Side-chain swaps in a minibinder against a Leptospira helix-turn-helix protein

The target is a DNA-binding helix-turn-helix protein from Leptospira, or possibly one domain of it: MDLEQAHREALIDYIREFAGAKRGNQALLAKESGVPGSRISHLINNTGRPPGMDGLLTLAEAIIKLHKV

The starting design is a minibinder of 91 residues: STPERLLRLLQAAGEAAAEAVASGAASSTPLGKILMRFFARLVRRAVISITRGMESGEETEVQRRFREWLERHFGENPDVLRLVKETLAQQ

In silico complex, binder last:
């Protein structure tokens, strides 16, 4: 398992935890990341094609930006 | 490249985590707790990757490379560097 594969699980966990933490976070993530909401929904529900590392990174980068309190 | 993006994300997550600790959000808000878990997992995965690539090397070389990696990526942010070290000590 290469470095990218080893971090994949951490990225998925972070995205799912953020999306589930508060109503509206999924829509906010779609807006901030530019990733279609349907793709985020498939990741959250573990349905459809799993996202690649670029998609996961784009989503996680967006969550970090949204963490600015 | 993907490895470079992941490394920059780890650095950004570390900065956000250090700020959350300083403000108290790391332990008092759901988003702060989620961030701390994320950062801890990223740090531990990075260590596994670094040590796996050096498994055939001497122990002092592994320790030196890990120390250099820490300094290269976190050396200019002492709060983040401290947080990385604390994360690893907790296992």

The site is a mostly helical surface that mixes hydrophobic and acidic side chains. On binder helix 1, R5 forms salt bridges with target D54 and E61, L6 lies against target H7 and L57, and L9 meets target A60 and E61. On binder helix 2, L31, I34, L35 and F38 cover a patch that includes target A10, L11, Y14, F18 and H67. Alongside them, binder R37, R41 and R45 pair with target E17, D13 and E9, respectively.

All structures and outcomes here are computed, so experiments might show something different. Each candidate is made from, and compared with, the reference, meaning the best design so far.

1. I34S/F38W greatly reduces predicted binding, so the starting design remains the reference. On binder helix 2, I34 rests against target Y14 and E17, which the small, polar serine hardly reaches. The tryptophan keeps the phenylalanine's contacts with target A10, L11 and Y14 and extends to A60 and I64. Lost packing at position 34, crowding at 38, or both could be responsible.

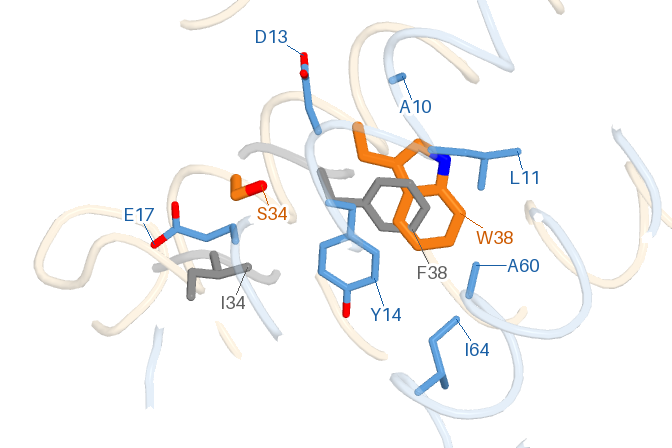
Binder swaps I34S/F38W near target A10, L11, Y14 and E17, with old side chains gray, new ones orange and target residues blue. In every panel, a dashed line is a polar contact in that particular model; the description keeps to bonds found in a majority of the models.

2. L31I/R41N comes out ahead in the prediction and becomes the reference. Both swaps are on binder helix 2. Isoleucine touches target F18 and H67 as leucine does, while asparagine gives up the salt bridge to target D13 and only grazes A10. Elsewhere, binder L6 shifts from target L57 to L3, and binder T2 loses its hydrogen bond to target D54. These contacts do not explain the gain, and neither swap can take the credit alone.

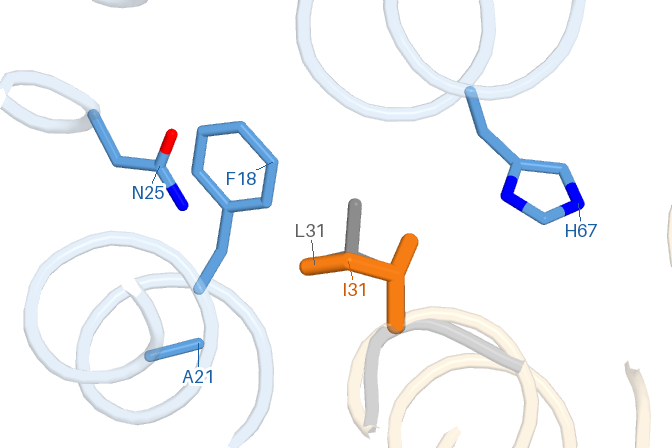
Binder swap L31I beside target F18, A21, N25 and H67.

3. With I31M, predicted binding is essentially unchanged, and the reference keeps I31. The flexible methionine meets target F18 and H67 just as the branched isoleucine does, which suggests that this spot accepts more than one hydrophobic shape.

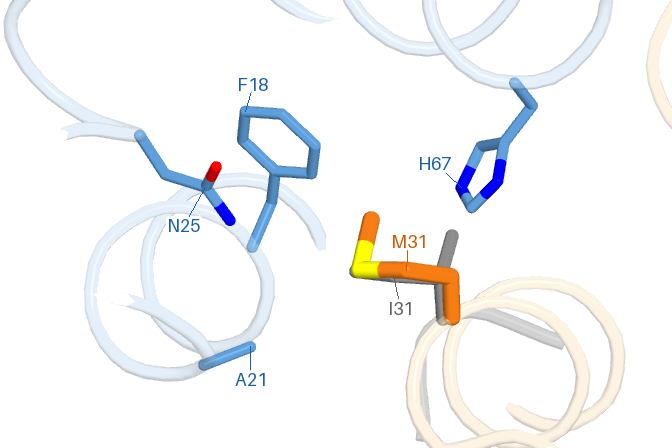
Binder swap I31M with target F18 and H67 nearby.

4. A20S finishes about level in the prediction and is not carried forward. Whether alanine or serine, this residue on binder helix 1 only brushes target H67. An added hydroxyl at the fringe of the interface probably has little to gain or disturb.

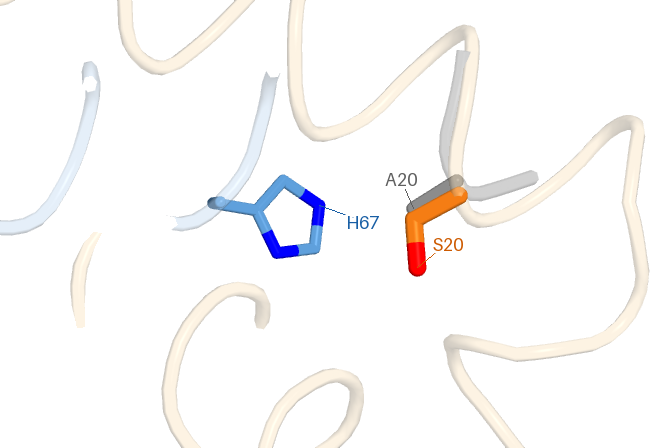
Binder swap A20S next to target H67.

5. R5L/L6M falls far behind in the prediction and is dropped. On binder helix 1, R5 pairs with target D54 and E61, donates a hydrogen bond to T58 and lies along L57. Leucine, which has neither charge nor a side-chain donor, retains only the L57 contact. Binder M6 still meets target H7, trading L3 for L57. Losing the arginine's polar network is the likelier cause, even though binder R8 picks up target E61, but the swaps are not tested separately.

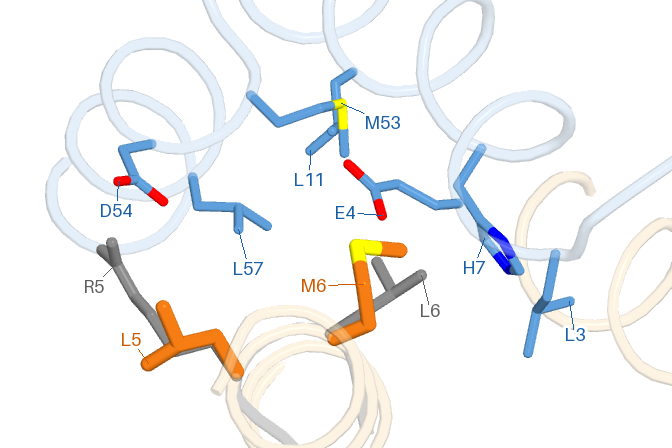
Binder swaps R5L/L6M among target L3, H7, D54 and L57.

6. Predicted binding is improved by N41R/F66A, and both swaps enter the reference. The return of arginine at binder position 41 restores the salt bridge to target D13 and the packing against A10. On binder helix 3, alanine gives up the phenylalanine's contact with target L3, while on helix 1, L6 moves from target L3 to M53 and L57. The restored charge pair may help, but candidate 2 advances while losing it, so removing the ring may matter too.

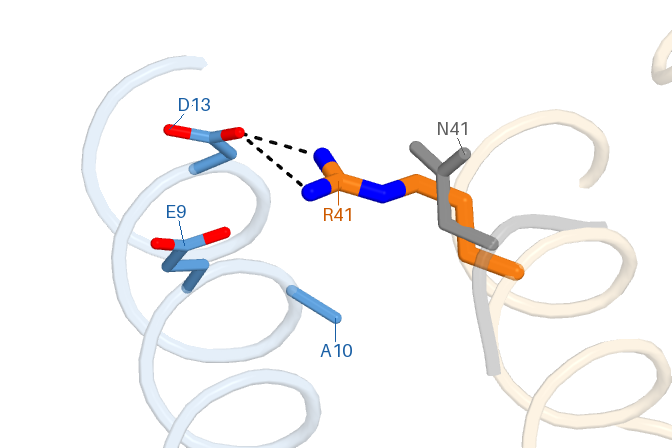
Binder swap N41R facing target E9, A10 and D13.

7. F38Y/I48F sharply reduces predicted binding, and the reference stands. On binder helix 2, tyrosine contacts target A10, L11 and Y14 as phenylalanine does. Farther along, binder I48 skims target L3, whereas F48 finds no lasting partner. The contacts change too little to explain the drop, though placing a hydroxyl in a largely nonpolar pocket could be costly.

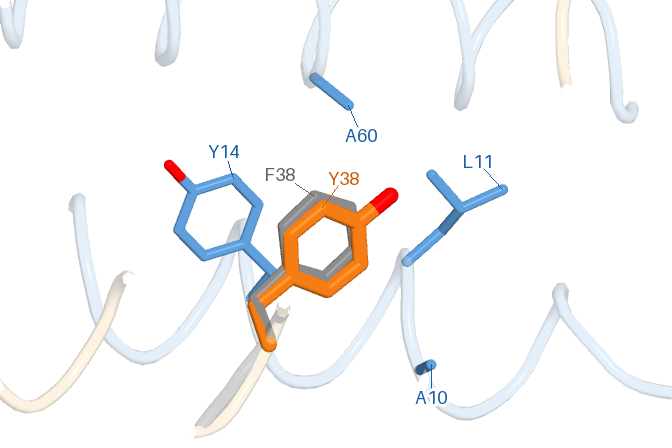
Binder swap F38Y amid target A10, L11, Y14 and A60.

8. I34H alone puts the candidate far behind in the prediction, and it is set aside. Histidine still lies against target Y14 and E17, but neighboring binder I31 loses contact with target F18. A flat, polar ring appears to be a poor substitute for an aliphatic side chain here, and it may also unsettle the packing one helical turn away.

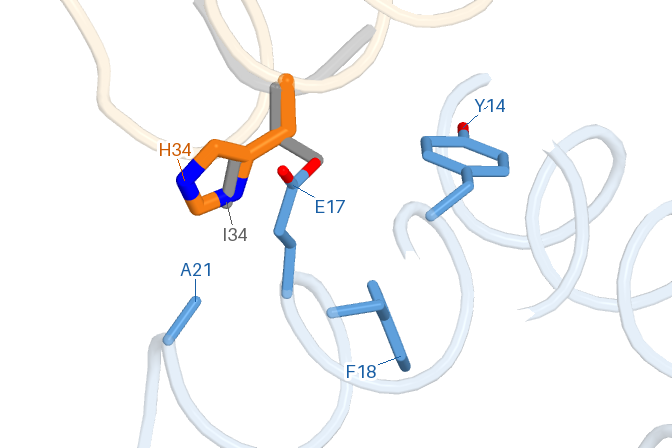
Binder swap I34H alongside target Y14, E17, F18 and A21.

9. For R5F/L6S, predicted binding is much reduced, so neither swap is kept. Binder F5 makes no stable contact in place of the arginine's links to target D54, L57, T58 and E61. Binder S6 scarcely reaches target H7 and L57, where leucine covers both as well as M53. Helix 1 thus loses polar and hydrophobic contacts together, and a new salt bridge from binder R8 to target E61 apparently cannot compensate.

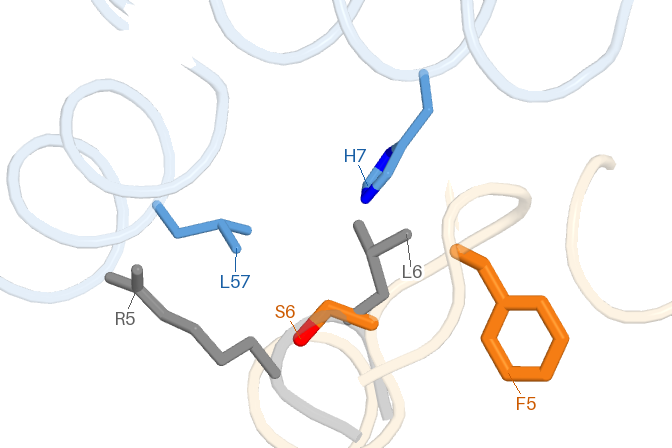
Binder swaps R5F/L6S near target H7 and L57, with the old binder superimposed on the new pose.

10. I31V/I34N comes out behind in the prediction, leaving the reference as it is. The shorter valine at binder position 31 touches target H67 instead of F18. Binder N34 stays against target E17 but lets go of Y14. Both target rings lose a hydrophobic partner, which plausibly accounts for the decline, though each swap's share is unknown.

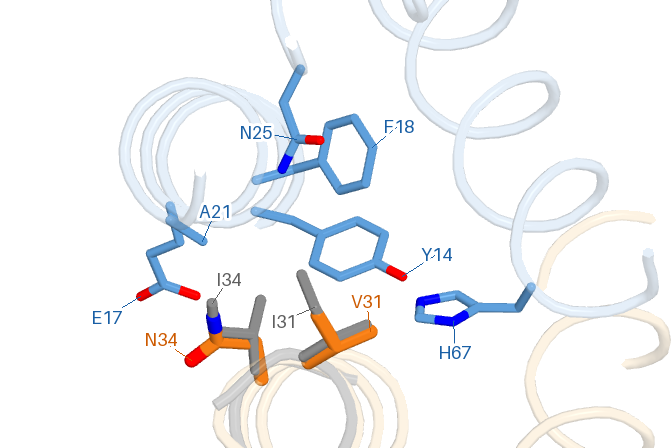
Binder swaps I31V/I34N with target Y14, E17, F18 and H67.

11. R5Y/R52H reduces predicted binding and is not retained. Binder Y5 leans on target L57 without the arginine's bonds to D54, T58 and E61. On binder helix 2, histidine loses the salt bridge that R52 makes with target D2. Binder R8 gains target E61, and binder L9 and A12 reach target I64, but these additions seem insufficient to offset the lost charge pairs.

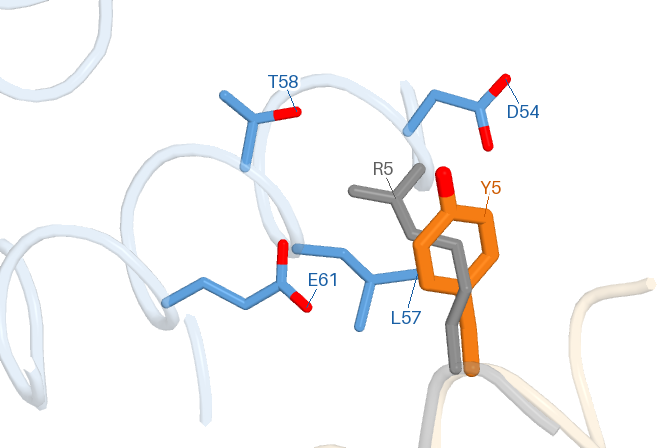
Binder swap R5Y opposite target D54, L57, T58 and E61.

12. A13E/L42P lands far behind in the prediction and is discarded. In the reference, A13 on binder helix 1 lightly touches target I64, and L42 on helix 2 does the same with target H7. The candidate cannot be placed reliably on the target, so its contacts are unknown. Proline tends to break helices, and glutamate would bring a charge near a hydrophobic side chain; either could be disruptive.

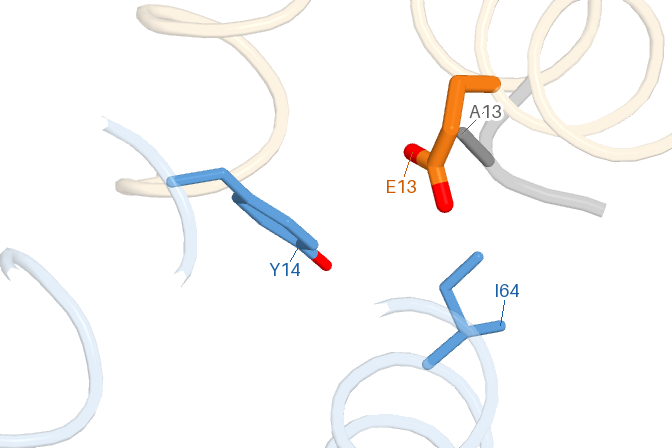
Binder swap A13E near target Y14 and I64.

13. With L9F, predicted binding is greatly reduced, and leucine stays. On binder helix 1, the ring keeps the leucine's contacts with target A60 and E61 and adds L11, L57 and I64. Lost contacts therefore do not explain the result. The rigid ring may be too large for the space, a reminder that touching more of the target need not mean fitting it better.

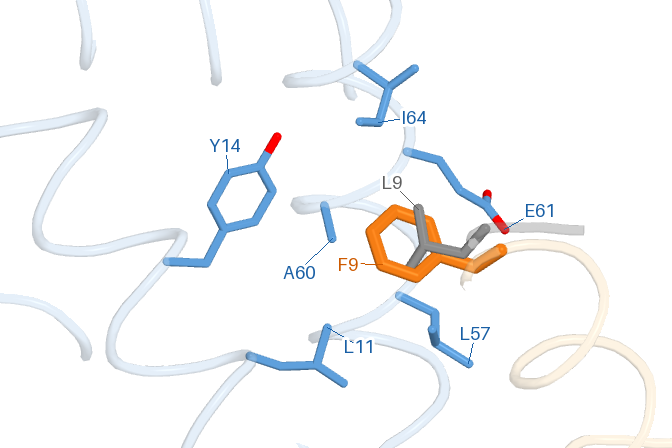
Binder swap L9F among target L11, L57, A60, E61 and I64.

14. L9Y/R37Y trails the reference by a wide margin in the prediction and goes no further. Before the swaps, binder L9 sits against target A60 and E61, and R37 on binder helix 2 pairs with target E17. Afterward, the modelled complex is too uncertain to read. Excess bulk at position 9 would agree with candidate 13, but removing the positive charge at 37 may also contribute.

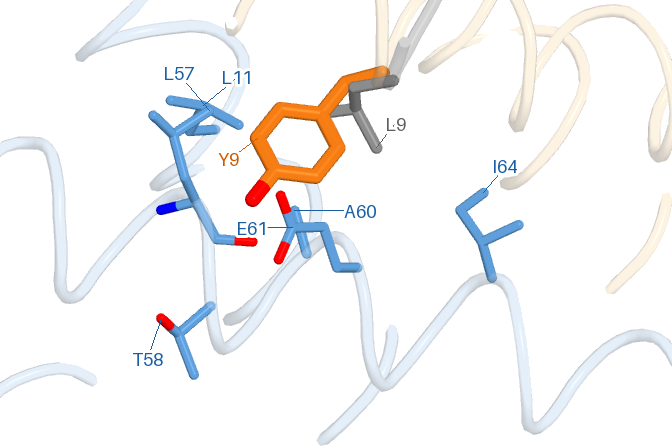
Binder swap L9Y near target L57, A60, E61 and I64, with the variant superimposed on the earlier design's pose.

15. L6Q/F38M brings a large reduction in predicted binding, so the reference holds. Binder Q6 keeps target H7 and L57 but loses M53, and it puts a polar amide where a hydrocarbon was. Binder M38 retains target Y14 while losing A10 and L11. Methionine probably fills this pocket less well than phenylalanine, although the glutamine could share the blame.

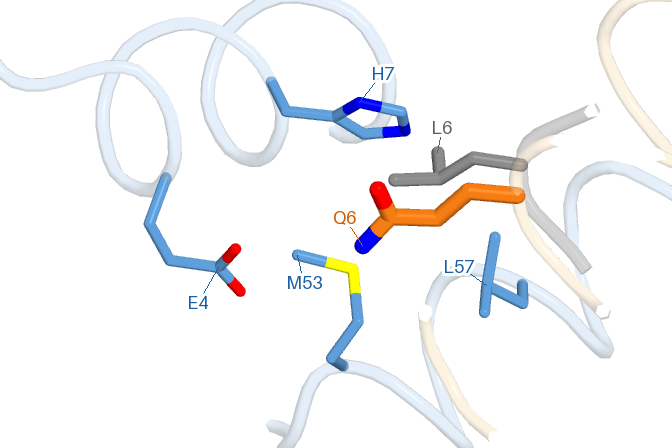
Binder swap L6Q beside target E4, H7, M53 and L57.

16. The prediction puts I34Y/R41L far behind, and both swaps are left out. The reference has binder I34 against target Y14 and E17, and binder R41 against target A10 and D13. No dependable arrangement emerges for the candidate. Leucine cannot form the salt bridge to target D13, and tyrosine may be too bulky at position 34, but these explanations rest on chemistry alone.

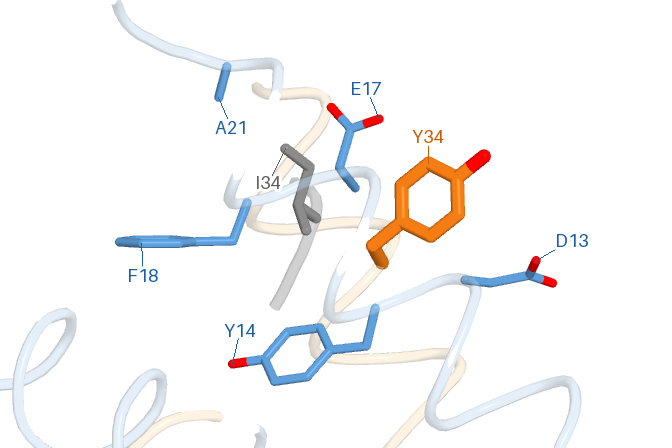
Binder swap I34Y with target D13, Y14, E17 and F18.

17. R45L improves predicted binding and joins the reference. By this stage, R45 on binder helix 2 no longer shows its initial salt bridge to target E9 and simply lies against A6 and H7. Leucine preserves that packing, while binder I48 gains contact with target M1 and L3, and binder R52 forms a hydrogen bond to the backbone of target M1. A compact, uncharged side chain may let this end of the helix settle closer to the target's N-terminus.

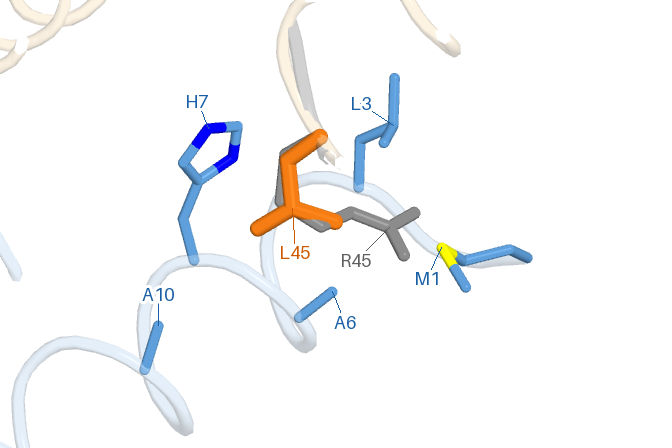
Binder swap R45L near target M1, L3, A6 and H7.

18. A12Q/I34M leaves predicted binding about the same, so the reference is retained. On binder helix 1, glutamine rests against target I64, which alanine hardly reaches. Binder M34 keeps target Y14 and E17 and adds F18. The extra contacts bring no clear benefit, but they suggest that position 34 can accommodate a flexible hydrophobic chain, at least alongside binder Q12.

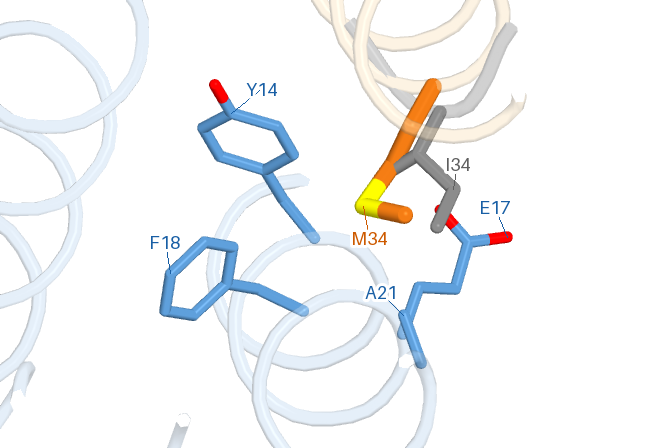
Binder swap I34M beside target Y14, E17, F18 and A21.

The best design overall is candidate 17, which differs from the start by L31I/R45L/F66A, position 41 having returned to arginine. It comes out far ahead of the starting design in the prediction, and its interface is modelled with confidence.

Its sequence is: STPERLLRLLQAAGEAAAEAVASGAASSTPIGKILMRFFARLVRLAVISITRGMESGEETEVQRRAREWLERHFGENPDVLRLVKETLAQQ

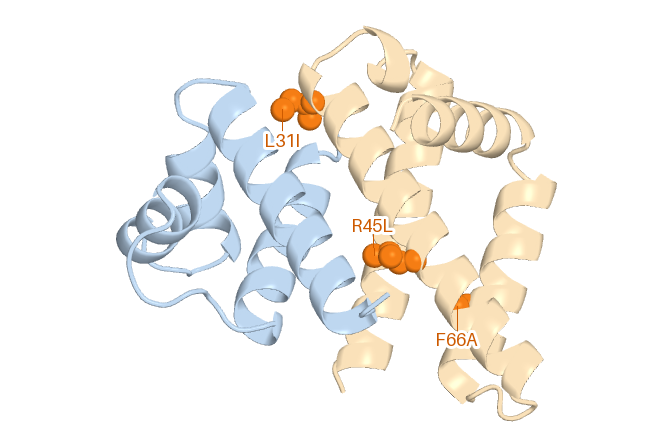
The whole final complex, with the target pale blue, the binder pale orange and the side chains that differ from the start as orange spheres.

Against this target, the predictions favor a closely fitted hydrophobic center bordered by arginines. On binder helix 1, that means arginine at 5 for target D54, T58 and E61, leucine at 6 for target H7, M53 and L57, and leucine at 9 for target A60 and E61. On helix 2, they favor phenylalanine at 38 for target A10, L11 and Y14, with isoleucine or perhaps methionine at 31 and 34 beside target F18 and Y14. Binder L35, which is never varied, covers target H67, and binder R37 and R41 complement target E17 and D13, though R41 appears dispensable in at least one combination. At binder position 45, next to target A6 and H7, leucine is preferred to arginine.

The clearest things to avoid in the binder, each seen in a single swap, are phenylalanine at 9 and histidine at 34. Paired swaps give less direct evidence against replacing R5 or F38, putting polar side chains at 6 or 34, and placing proline within helix 2. Throughout, the predictions favor side chains whose size and polarity match their surroundings over those that merely reach more of the target.